Scientist: The target is a Cupin 2 conserved barrel domain protein from Caldivirga. Its site spans strands, loops and helical segments, mixing hydrophobic and charged side chains.

The target sequence is MPLYRLSNIKGEEVNALTTRRYINGERMTLAQFMFKKGAKVKRHAHINEQFSIILTGRLRFRINNEEYIAEAGDVVHVPSNMEHEVEALEDSIVVDVYSPIREDWLKGEDKYLR

The starting binder, a nanobody, is EVQLVESGGRLVRTGGSLRLSCAASGRTDSIQIVGWFRQAPGKEREVVAAINWDNDSMWHADFVKGRFTISRDNAKNTVYLQMNSLKPEDTAVYYCAAKVFPTDTKVRMYWGQGTQVTVSS

Computed backbone of the complex, before any changes:
């Protein structure tokens, strides 16, 4: 079934301010993050190349020691193995696309989100 | 709390087929994803295939693609791994594991006991 309805996917409360939903395809993971204002994604890196698409809200990304303020309609590119951290400056909804898939999430290796 | 019991591991010849089963019980409504993992002697445990509990989306590692298929029987809360065209390098203890939705901030994984698959030449 090629159609997924994100509203039918139960959200995972990874911490008090952050809810994650995600789908693994063959080569890619698509995730929706719902952040409350003040939510943080701790500084981390992963092998997966990442695009973050800001659907609503405003977030601060720190990538390669440079700071970027991303707003609705913006896209942030995080190259493979690049350290990054994120803070939601407002309640925000972000769609992340990763390639390859987030095998670390399948293994329960996501403590940096918690 | 989720309990997982694997079964079906045995000795098979190269080129053979085998079906593993993973029966889930307990708080199965809390399951997010079930995966099959394997660990060969002297090697790190690796993920083989996974299935999302909500929508049955499936993923298979490249080293088993075209040979192994994960599937699920919702009525029995059972996940299967169909293994075809088996090779000696598929010899390992196979585990199923369930990642559950947390009730707190901790990652919760429940593991089965493992089932031995041995592929002879």
């Amino acid at each position: 079934m090629p159609l997924y309805r994100l509203s039918n996917i139960k959200g995972e409360e990874v911490n008090a301010l952050t809810t994650r939903r995600y789908i693994n395809g063959e080569r890619m993971t698509l995730a929706q993050f719902m952040f409350k204002k003040g939510a943080k994604v701790k500084r981390h890196a992963h092998i997966n190349e990442q695009f973050s698409i800001i659907l609503t809200g405003r977030l601060r990304f720190r990538i390669n020691n440079e700071e970027y303020i991303a707003e609705a309609g913006d896209v942030v590119h995080v190259p493979s193995n690049m350290e990054h951290e994120v803070e939601a400056l407002e309640d925000s909804i972000v769609v992340d696309v990763y390639s390859p898939i987030r095998e670390d999430w399948l293994k329960g290796e996501d403590k940096y989100l918690r | 709390e989720v309990q997982l019991v694997e079964s079906g591991g045995r000795l098979v010849r190269t080129g053979g087929s085998l079906r593993l089963s993973c029966a889930a019980s307990g708080r199965t409504d809390s399951i997010q994803i079930v995966g099959w993992f394997r660990q060969a002697p002297g090697k790190e445990r690796e993920v083989v295939a996974a299935i999302n509990w909500d929508n049955d989306s499936m993923w298979h590692a490249d080293f088993v693609k075209g040979r192994f298929t994960i599937s699920r029987d919702n009525a029995k809360n059972t996940v299967y791994l169909q293994m075809n065209s088996l090779k000696p390098e598929d010899t390992a203890v196979y585990y199923c594991a369930a990642k559950v939705f947390p009730t707190d901030t901790k990652v919760r994984m429940y593991w089965g006991q493992g089932t031995q698959v041995t592929v002879s030449s």

Colleague: Every structure and binding effect here is computed, with nothing measured experimentally. Numbering runs sequentially along each chain, without an antibody scheme. Each design mutates the incumbent, the best binder so far.

Scientist: Take glycine in place of Gln32, tyrosine in place of Phe101 and alanine in place of Val107. Gln32 hydrogen-bonds to target Glu12, Phe101 covers target Lys10 through Glu12, and Val107 meets target Gly108 and Arg114. Is this a stronger binder?

Colleague: No, it's predicted to be much weaker. No reliable pose emerges, so the cause is unclear.

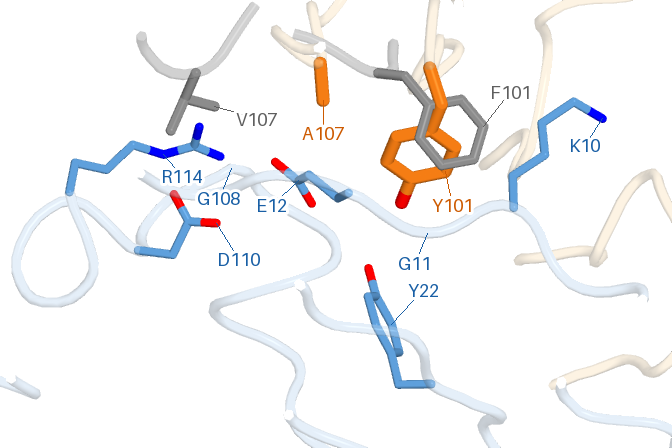
The Tyr101 and Ala107 mutations appear in orange, the old side chains in gray, and target residues including Lys10, Glu12 and Arg114 in blue. Throughout, dashed lines are the polar contacts of just the one model drawn; the text goes by what most predictions agree on, which may be fewer bonds.

Scientist: Evaluate glycine in place of Asp56, lysine in place of Met58 and alanine in place of Val107. In CDR2, Asp56 has no stable partner and Met58 grazes target Asn24. Better, worse or equivalent?

Colleague: A worse binder, as modelled. Ala107 only brushes the target, and binder Lys99 loses its hydrogen bond to target Tyr22. Reduced packing may contribute.

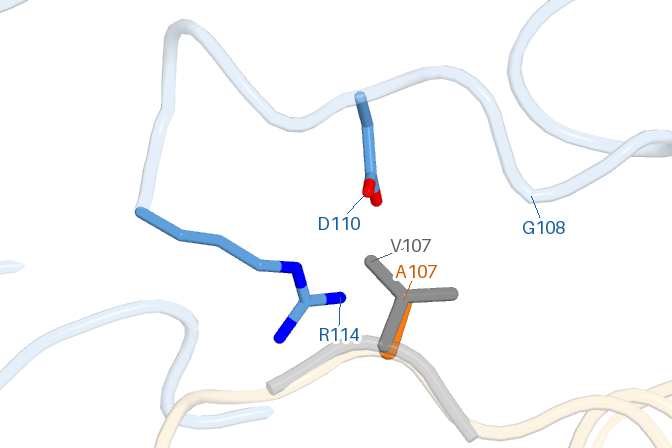
The Ala107 mutation is shown with target Gly108, Asp110 and Arg114.

Scientist: Characterise the outcome of tyrosine in place of Gln32, leucine in place of Trp59 and tryptophan in place of Val107. Trp59, in CDR2, lies against target Glu26, Ile101, Glu103 and Leu106.

Colleague: Greatly impaired predicted binding, with no dependable pose. Leucine may be too small to cover that patch, though the other mutations could also matter.

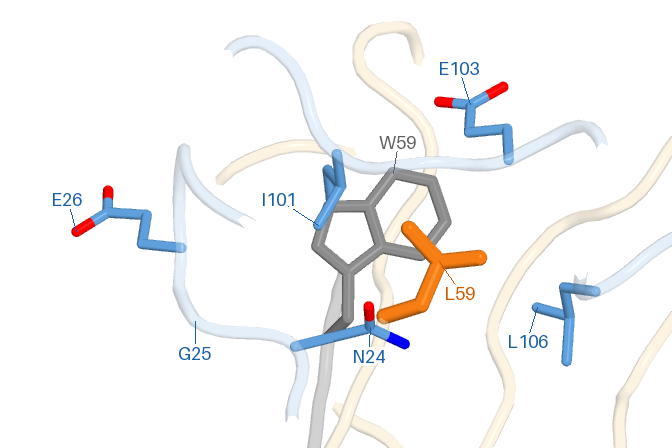
The Leu59 mutation is shown with target Glu26, Ile101 and Leu106.

Scientist: Consider tyrosine in place of Phe101, alanine in place of Val107 and tyrosine in place of Met109, all in CDR3. Met109 rests on target Lys107 and Gly108. Harmful or helpful?

Colleague: Harmful, in the prediction, and the placement is uncertain. Ala107 recurs in weaker designs, but never alone.

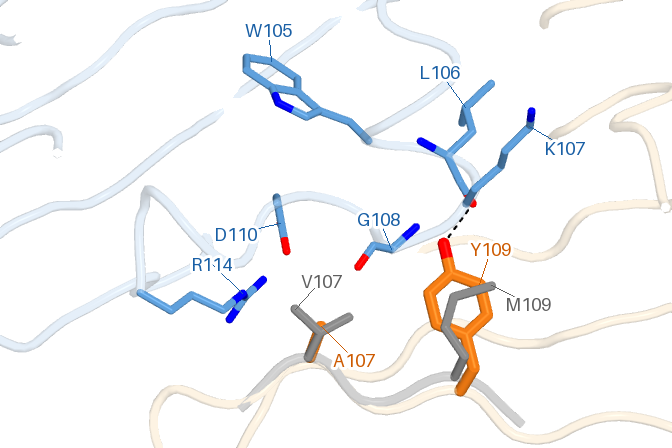
The Tyr109 and Ala107 mutations appear with target Lys107, Gly108 and Arg114.

Scientist: Is binding stronger with tyrosine in place of Asn55 and serine in place of Arg108? Asn55 touches target Tyr4, while Arg108 has no lasting contact.

Colleague: Yes, it's predicted to be stronger, and this becomes the incumbent. Tyr55 reaches target Tyr4 and Ile9 and hydrogen-bonds to the target's Tyr22 backbone, while Ser108 stays unengaged. The ring's extra packing plausibly outweighs the loss of binder Lys99's bond to target Tyr22 and binder Thr105's contacts with target Asn15 and Arg114.

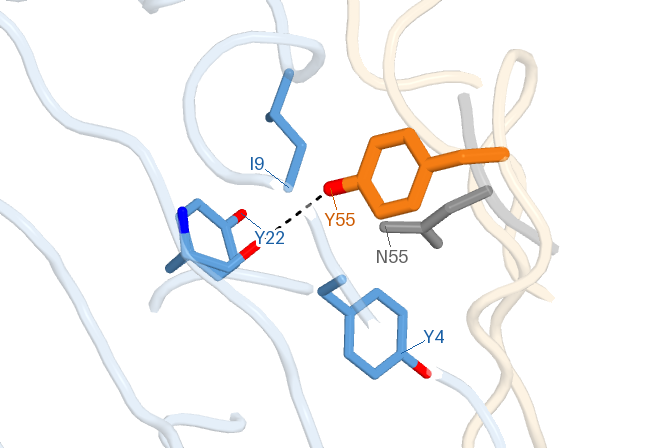
The Tyr55 mutation is shown with target Tyr4, Ile9 and Tyr22.

Scientist: Evaluate aspartate in place of Ser57, arginine in place of Lys99 and glutamate in place of Met109. Ser57 touches target Tyr4, and Lys99 forms a salt bridge with target Glu12.

Colleague: A far worse binder, as computed, with no settled pose. The new carboxylates may be costly to bury at packing positions.

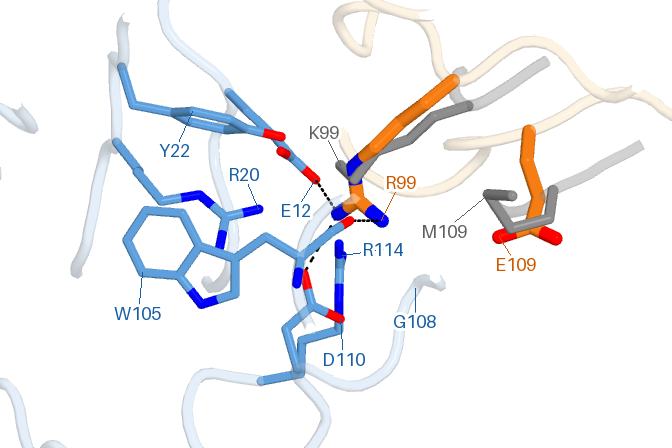
The Arg99 and Glu109 mutations appear with target Glu12, Arg20 and Gly108.

Scientist: Characterise tryptophan in place of Phe101, which now contacts target Lys10 and Glu12, with arginine in place of the unengaged Ser108.

Colleague: Severely impaired predicted binding, without a trustworthy pose. The starting binder accommodates Arg108, so the bulkier ring is the likelier cause.

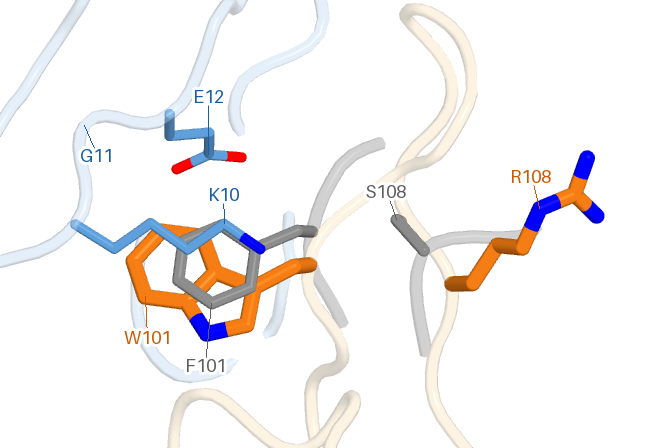
The Trp101 and Arg108 mutations appear with target Lys10, Gly11 and Glu12.

Scientist: Are glutamine in place of Trp59, glutamine in place of Lys99 and serine in place of Met109 harmful or helpful? Trp59 now also hydrogen-bonds to the target's Glu26 backbone.

Colleague: Very harmful, as modelled. The geometry is unresolved, but giving up both hydrophobic surface and a salt bridge could explain it.

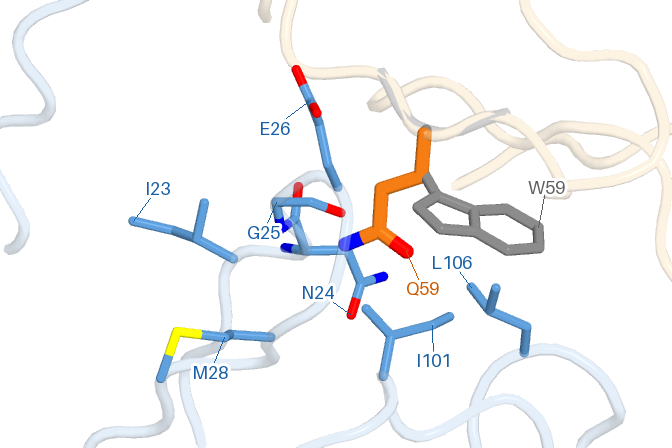
The Gln59 mutation, laid onto the earlier pose, appears with target Glu26, Ile101 and Leu106.

Scientist: Take isoleucine in place of Trp59, histidine in place of Phe101 and tyrosine in place of Pro102, which sits against target Glu12. Is that stronger?

Colleague: No, it's expected to be much weaker, and it finds no convincing position. Hydrophobicity alone may not replace tryptophan's broad ring, although CDR3 changes too.

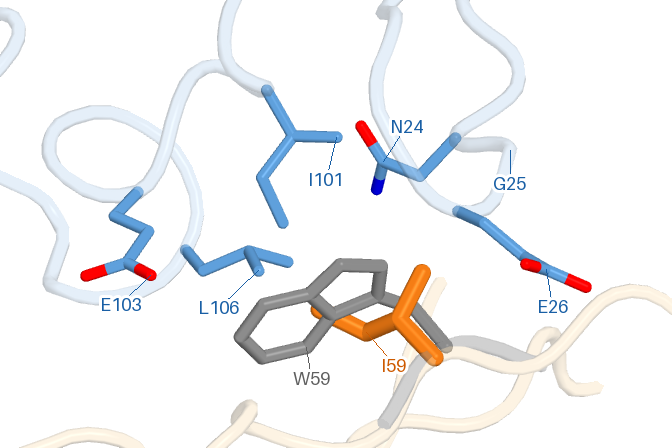
The Ile59 mutation is shown with target Ile101, Glu103 and Leu106.

Scientist: Evaluate arginine in place of Tyr55, arginine in place of Met58 and glutamine in place of Trp59. This stretch touches the target from Tyr4 and Ile9 across to Leu106.

Colleague: A far worse predicted binder, with no clear docking arrangement. Losing both aromatic contacts is a reasonable explanation.

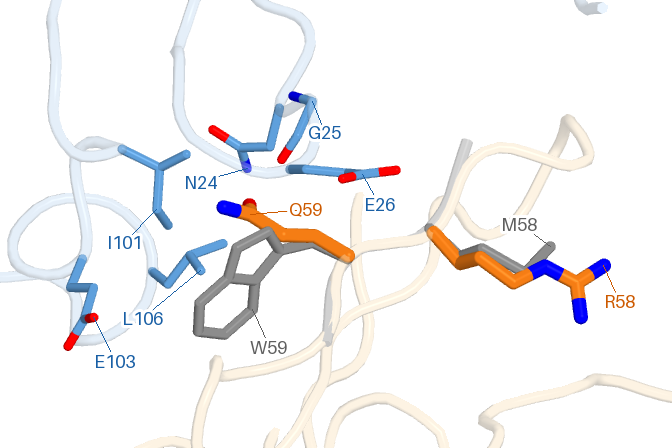
The Gln59 and Arg58 mutations, laid onto the earlier pose, appear with target Asn24, Glu26 and Leu106.

Scientist: Characterise valine in place of Ile33 with leucine in place of Trp59. Ile33, in CDR1, contacts target Tyr22 and shares target Leu106 with Trp59.

Colleague: Sharply impaired binding is predicted, with no reliable pose. Both side chains shrink, perhaps leaving target Leu106 poorly covered.

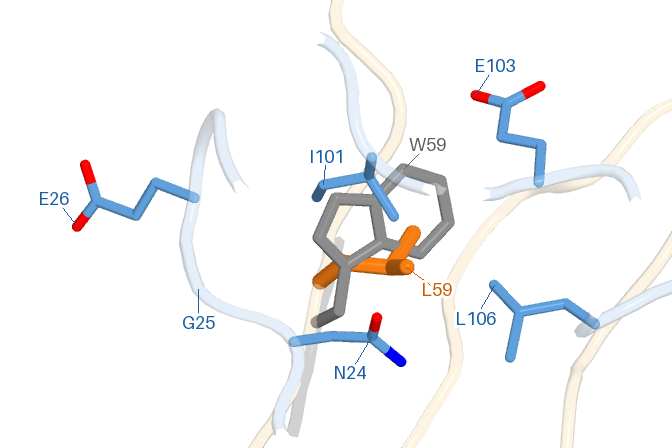
The Leu59 mutation is shown with target Glu26, Ile101 and Leu106.

Scientist: Consider histidine in place of Gln32, isoleucine in place of Tyr55 and isoleucine in place of Asp56. Gln32 now skims target Glu12 and Tyr22, and Asp56's backbone hydrogen-bonds to target Tyr4. Harmful or helpful?

Colleague: Harmful, as computed. His32 meets target Tyr22, and Ile55 meets target Tyr4, Ile9 and Ile23. However, the hydrogen bonds from positions 55 and 56 disappear, which may outweigh that packing.

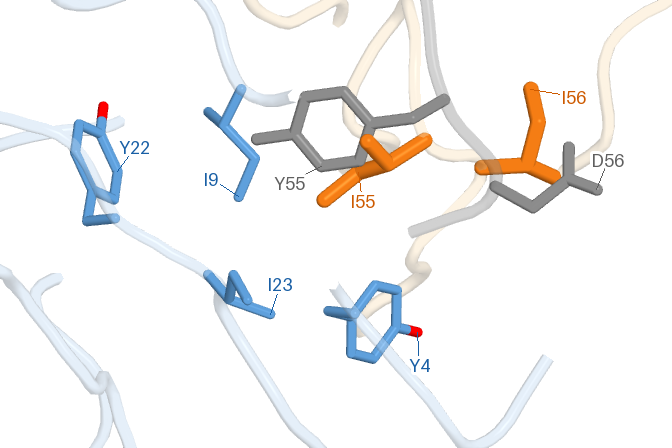
The Ile55 and Ile56 mutations appear with target Tyr4, Ile9, Tyr22 and Ile23.

Scientist: Is binding stronger with asparagine in place of Phe101 and leucine in place of Met109? The originals rest on the target around Lys10 and Lys107, respectively.

Colleague: No, it's predicted to be far weaker. Asn101 hydrogen-bonds to the target's Gly11 backbone, Leu109 makes only glancing contact, and binder Lys65 loses its salt bridge to target Glu26. New hydrogen bonds, including those from binder Gln32 and Ser57, apparently cannot compensate.

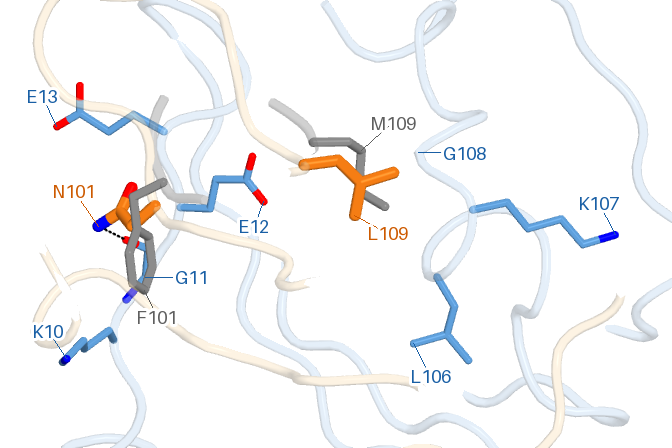
The Asn101 and Leu109 mutations appear with target Gly11, Lys107 and Gly108.

Scientist: Evaluate phenylalanine in place of Ile33, glutamate in place of Met58 and lysine in place of Trp59. Ile33 and Trp59 both cover target Leu106, while Met58 is peripheral.

Colleague: A much worse binder in the prediction, lacking a credible pose. Despite nearby target glutamates, lysine probably substitutes poorly for the ring.

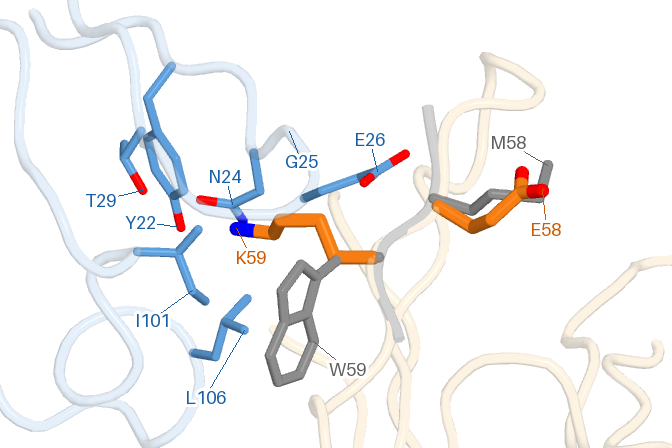
The Lys59 and Glu58 mutations, laid onto the earlier pose, appear with target Asn24, Glu26 and Leu106.

Scientist: Characterise glutamate in place of Asp56, alanine in place of Pro102 and proline in place of Met109. Their target partners are, in order, Tyr4, Glu12, and Lys107 with Gly108.

Colleague: Impaired binding, as modelled. Glu56 disengages, Ala102 hardly reaches the target, and Pro109 keeps only target Lys107. These losses may add up.

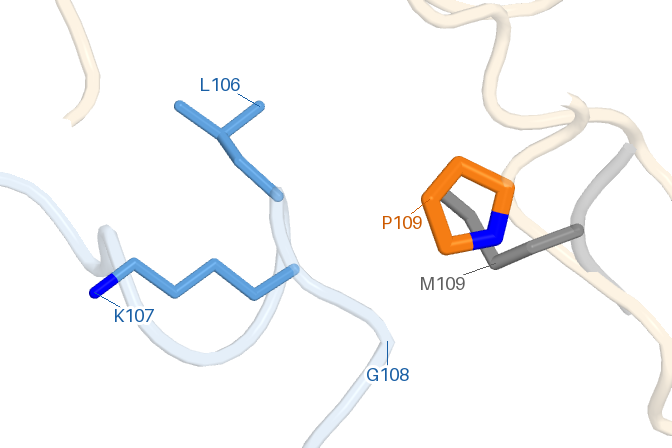
The Pro109 mutation is shown with target Leu106, Lys107 and Gly108.

Scientist: Are phenylalanine in place of Ile33, tyrosine in place of Phe101 and isoleucine in place of Pro102 harmful or helpful? Ile33 touches target Tyr22 and Leu106, and the others share target Glu12.

Colleague: Neither; the prediction is roughly neutral, so the incumbent stays. Phe33 keeps target Leu106, Tyr101 keeps target Lys10, Ile102 disengages, and binder Lys99 loses its salt bridge. The binder's framework may compensate, as Phe37 and Val47 gain contact with target Leu106.

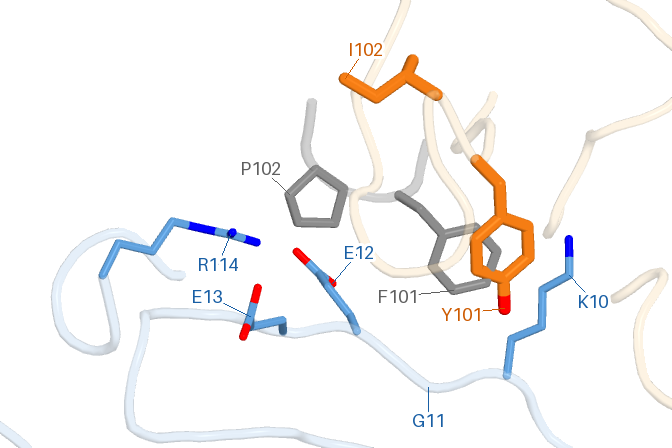
The Tyr101 and Ile102 mutations appear with target Lys10, Glu12 and Glu13.

Scientist: Take tryptophan in place of Gln32, isoleucine in place of Met58 and valine in place of Pro102. Gln32 and Met58 only graze the target, while Pro102 rests on its Glu12. Is this stronger?

Colleague: Yes, it's predicted to be stronger, and it becomes the incumbent. Trp32 lies against target Tyr22, Ile58 stays peripheral, and Val102 has no stable partner. Binder Lys99 trades its salt bridge for target Leu106 and a hydrogen bond to the target's Trp105 backbone, while binder Thr105 pairs backbones with target Glu13. Aromatic packing and a CDR3 adjustment may both help, but no mutation is isolated.

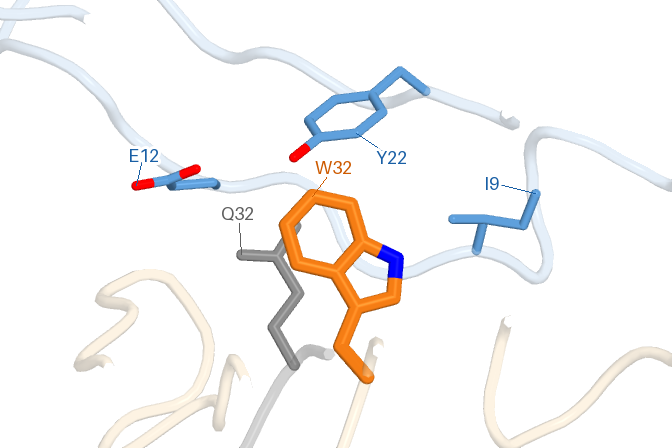
The Trp32 mutation is shown with target Ile9, Glu12 and Tyr22.

Scientist: Evaluate asparagine in place of Trp32, serine in place of Phe101 and asparagine in place of Val107. Phe101 spans target Lys10 through Glu12, and Val107 now touches that glutamate too.

Colleague: A far worse binder, as computed. Asn32 hydrogen-bonds to the target's Lys10 backbone, Ser101 touches only that lysine, and Asn107 disengages. Salt bridges form elsewhere, but seemingly cannot replace the lost packing.

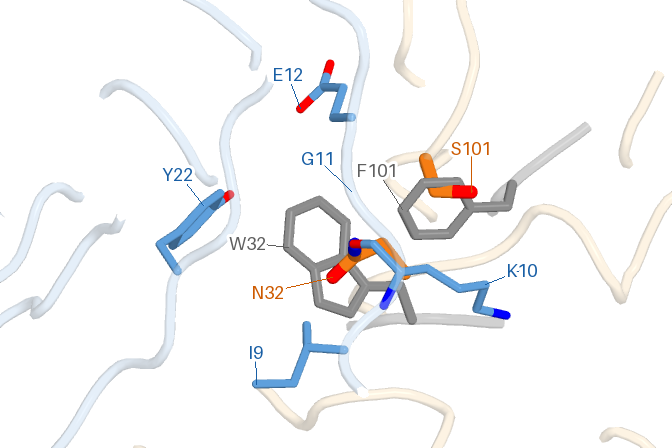
The Ser101 and Asn32 mutations appear with target Lys10, Glu12 and Tyr22.

Scientist: Characterise phenylalanine in place of Tyr55, glutamate in place of Ser57 and methionine in place of Lys99. Tyr55 covers target Tyr4 and Ile9, while Ser57 and Lys99 hydrogen-bond to the target backbone at Asn24 and Trp105, respectively.

Colleague: Greatly impaired predicted binding. Phe55 and Met99 preserve their packing, and Glu57 hydrogen-bonds to target Tyr4. Both bonds to the target backbone vanish, which is the likeliest cost.

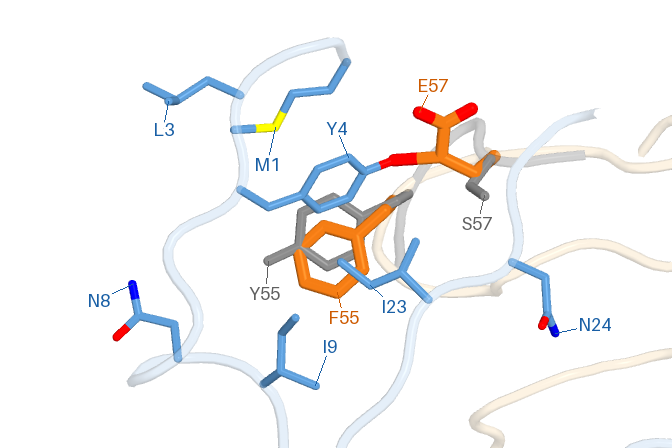
The Phe55 and Glu57 mutations appear with target Tyr4, Ile9 and Asn24.

Scientist: Which design is best overall?

Colleague: The one carrying Trp32, Tyr55, Ile58, Val102 and Ser108. It is predicted to bind far better than the starting nanobody, with a confidently modelled interface.

Its sequence is EVQLVESGGRLVRTGGSLRLSCAASGRTDSIWIVGWFRQAPGKEREVVAAINWDYDSIWHADFVKGRFTISRDNAKNTVYLQMNSLKPEDTAVYYCAAKVFVTDTKVSMYWGQGTQVTVSS

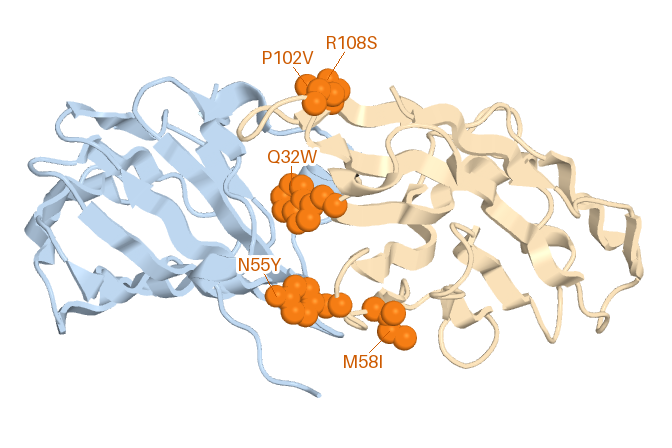
The whole complex shows the target in pale blue and the binder in pale orange, with side chains changed from the start as orange spheres.

Scientist: What does this target want from a binder?

Colleague: The predictions favor broad aromatic contacts: Trp59 on target Ile101, Leu106 and the neighbouring glutamates, Tyr55 on target Tyr4 and Ile9, Trp32 on target Tyr22, and Phe101 along target Lys10 through Glu12. Binder Ile33, Phe37 and Ala50 add hydrophobic cover around target Leu106, with Val107 and Met109 supplying further CDR3 packing. Binder Ser57 and Lys99 provide polar groups that reach the target backbone, and binder Lys106 pairs with target Glu13.

They disfavor replacing Trp59, since every such design fares far worse, as well as putting small polar residues at binder position 101 or acids at 57. Binder positions 58, 102 and 108 look more adaptable. Because the mutations always come in groups, each of these preferences remains an inference.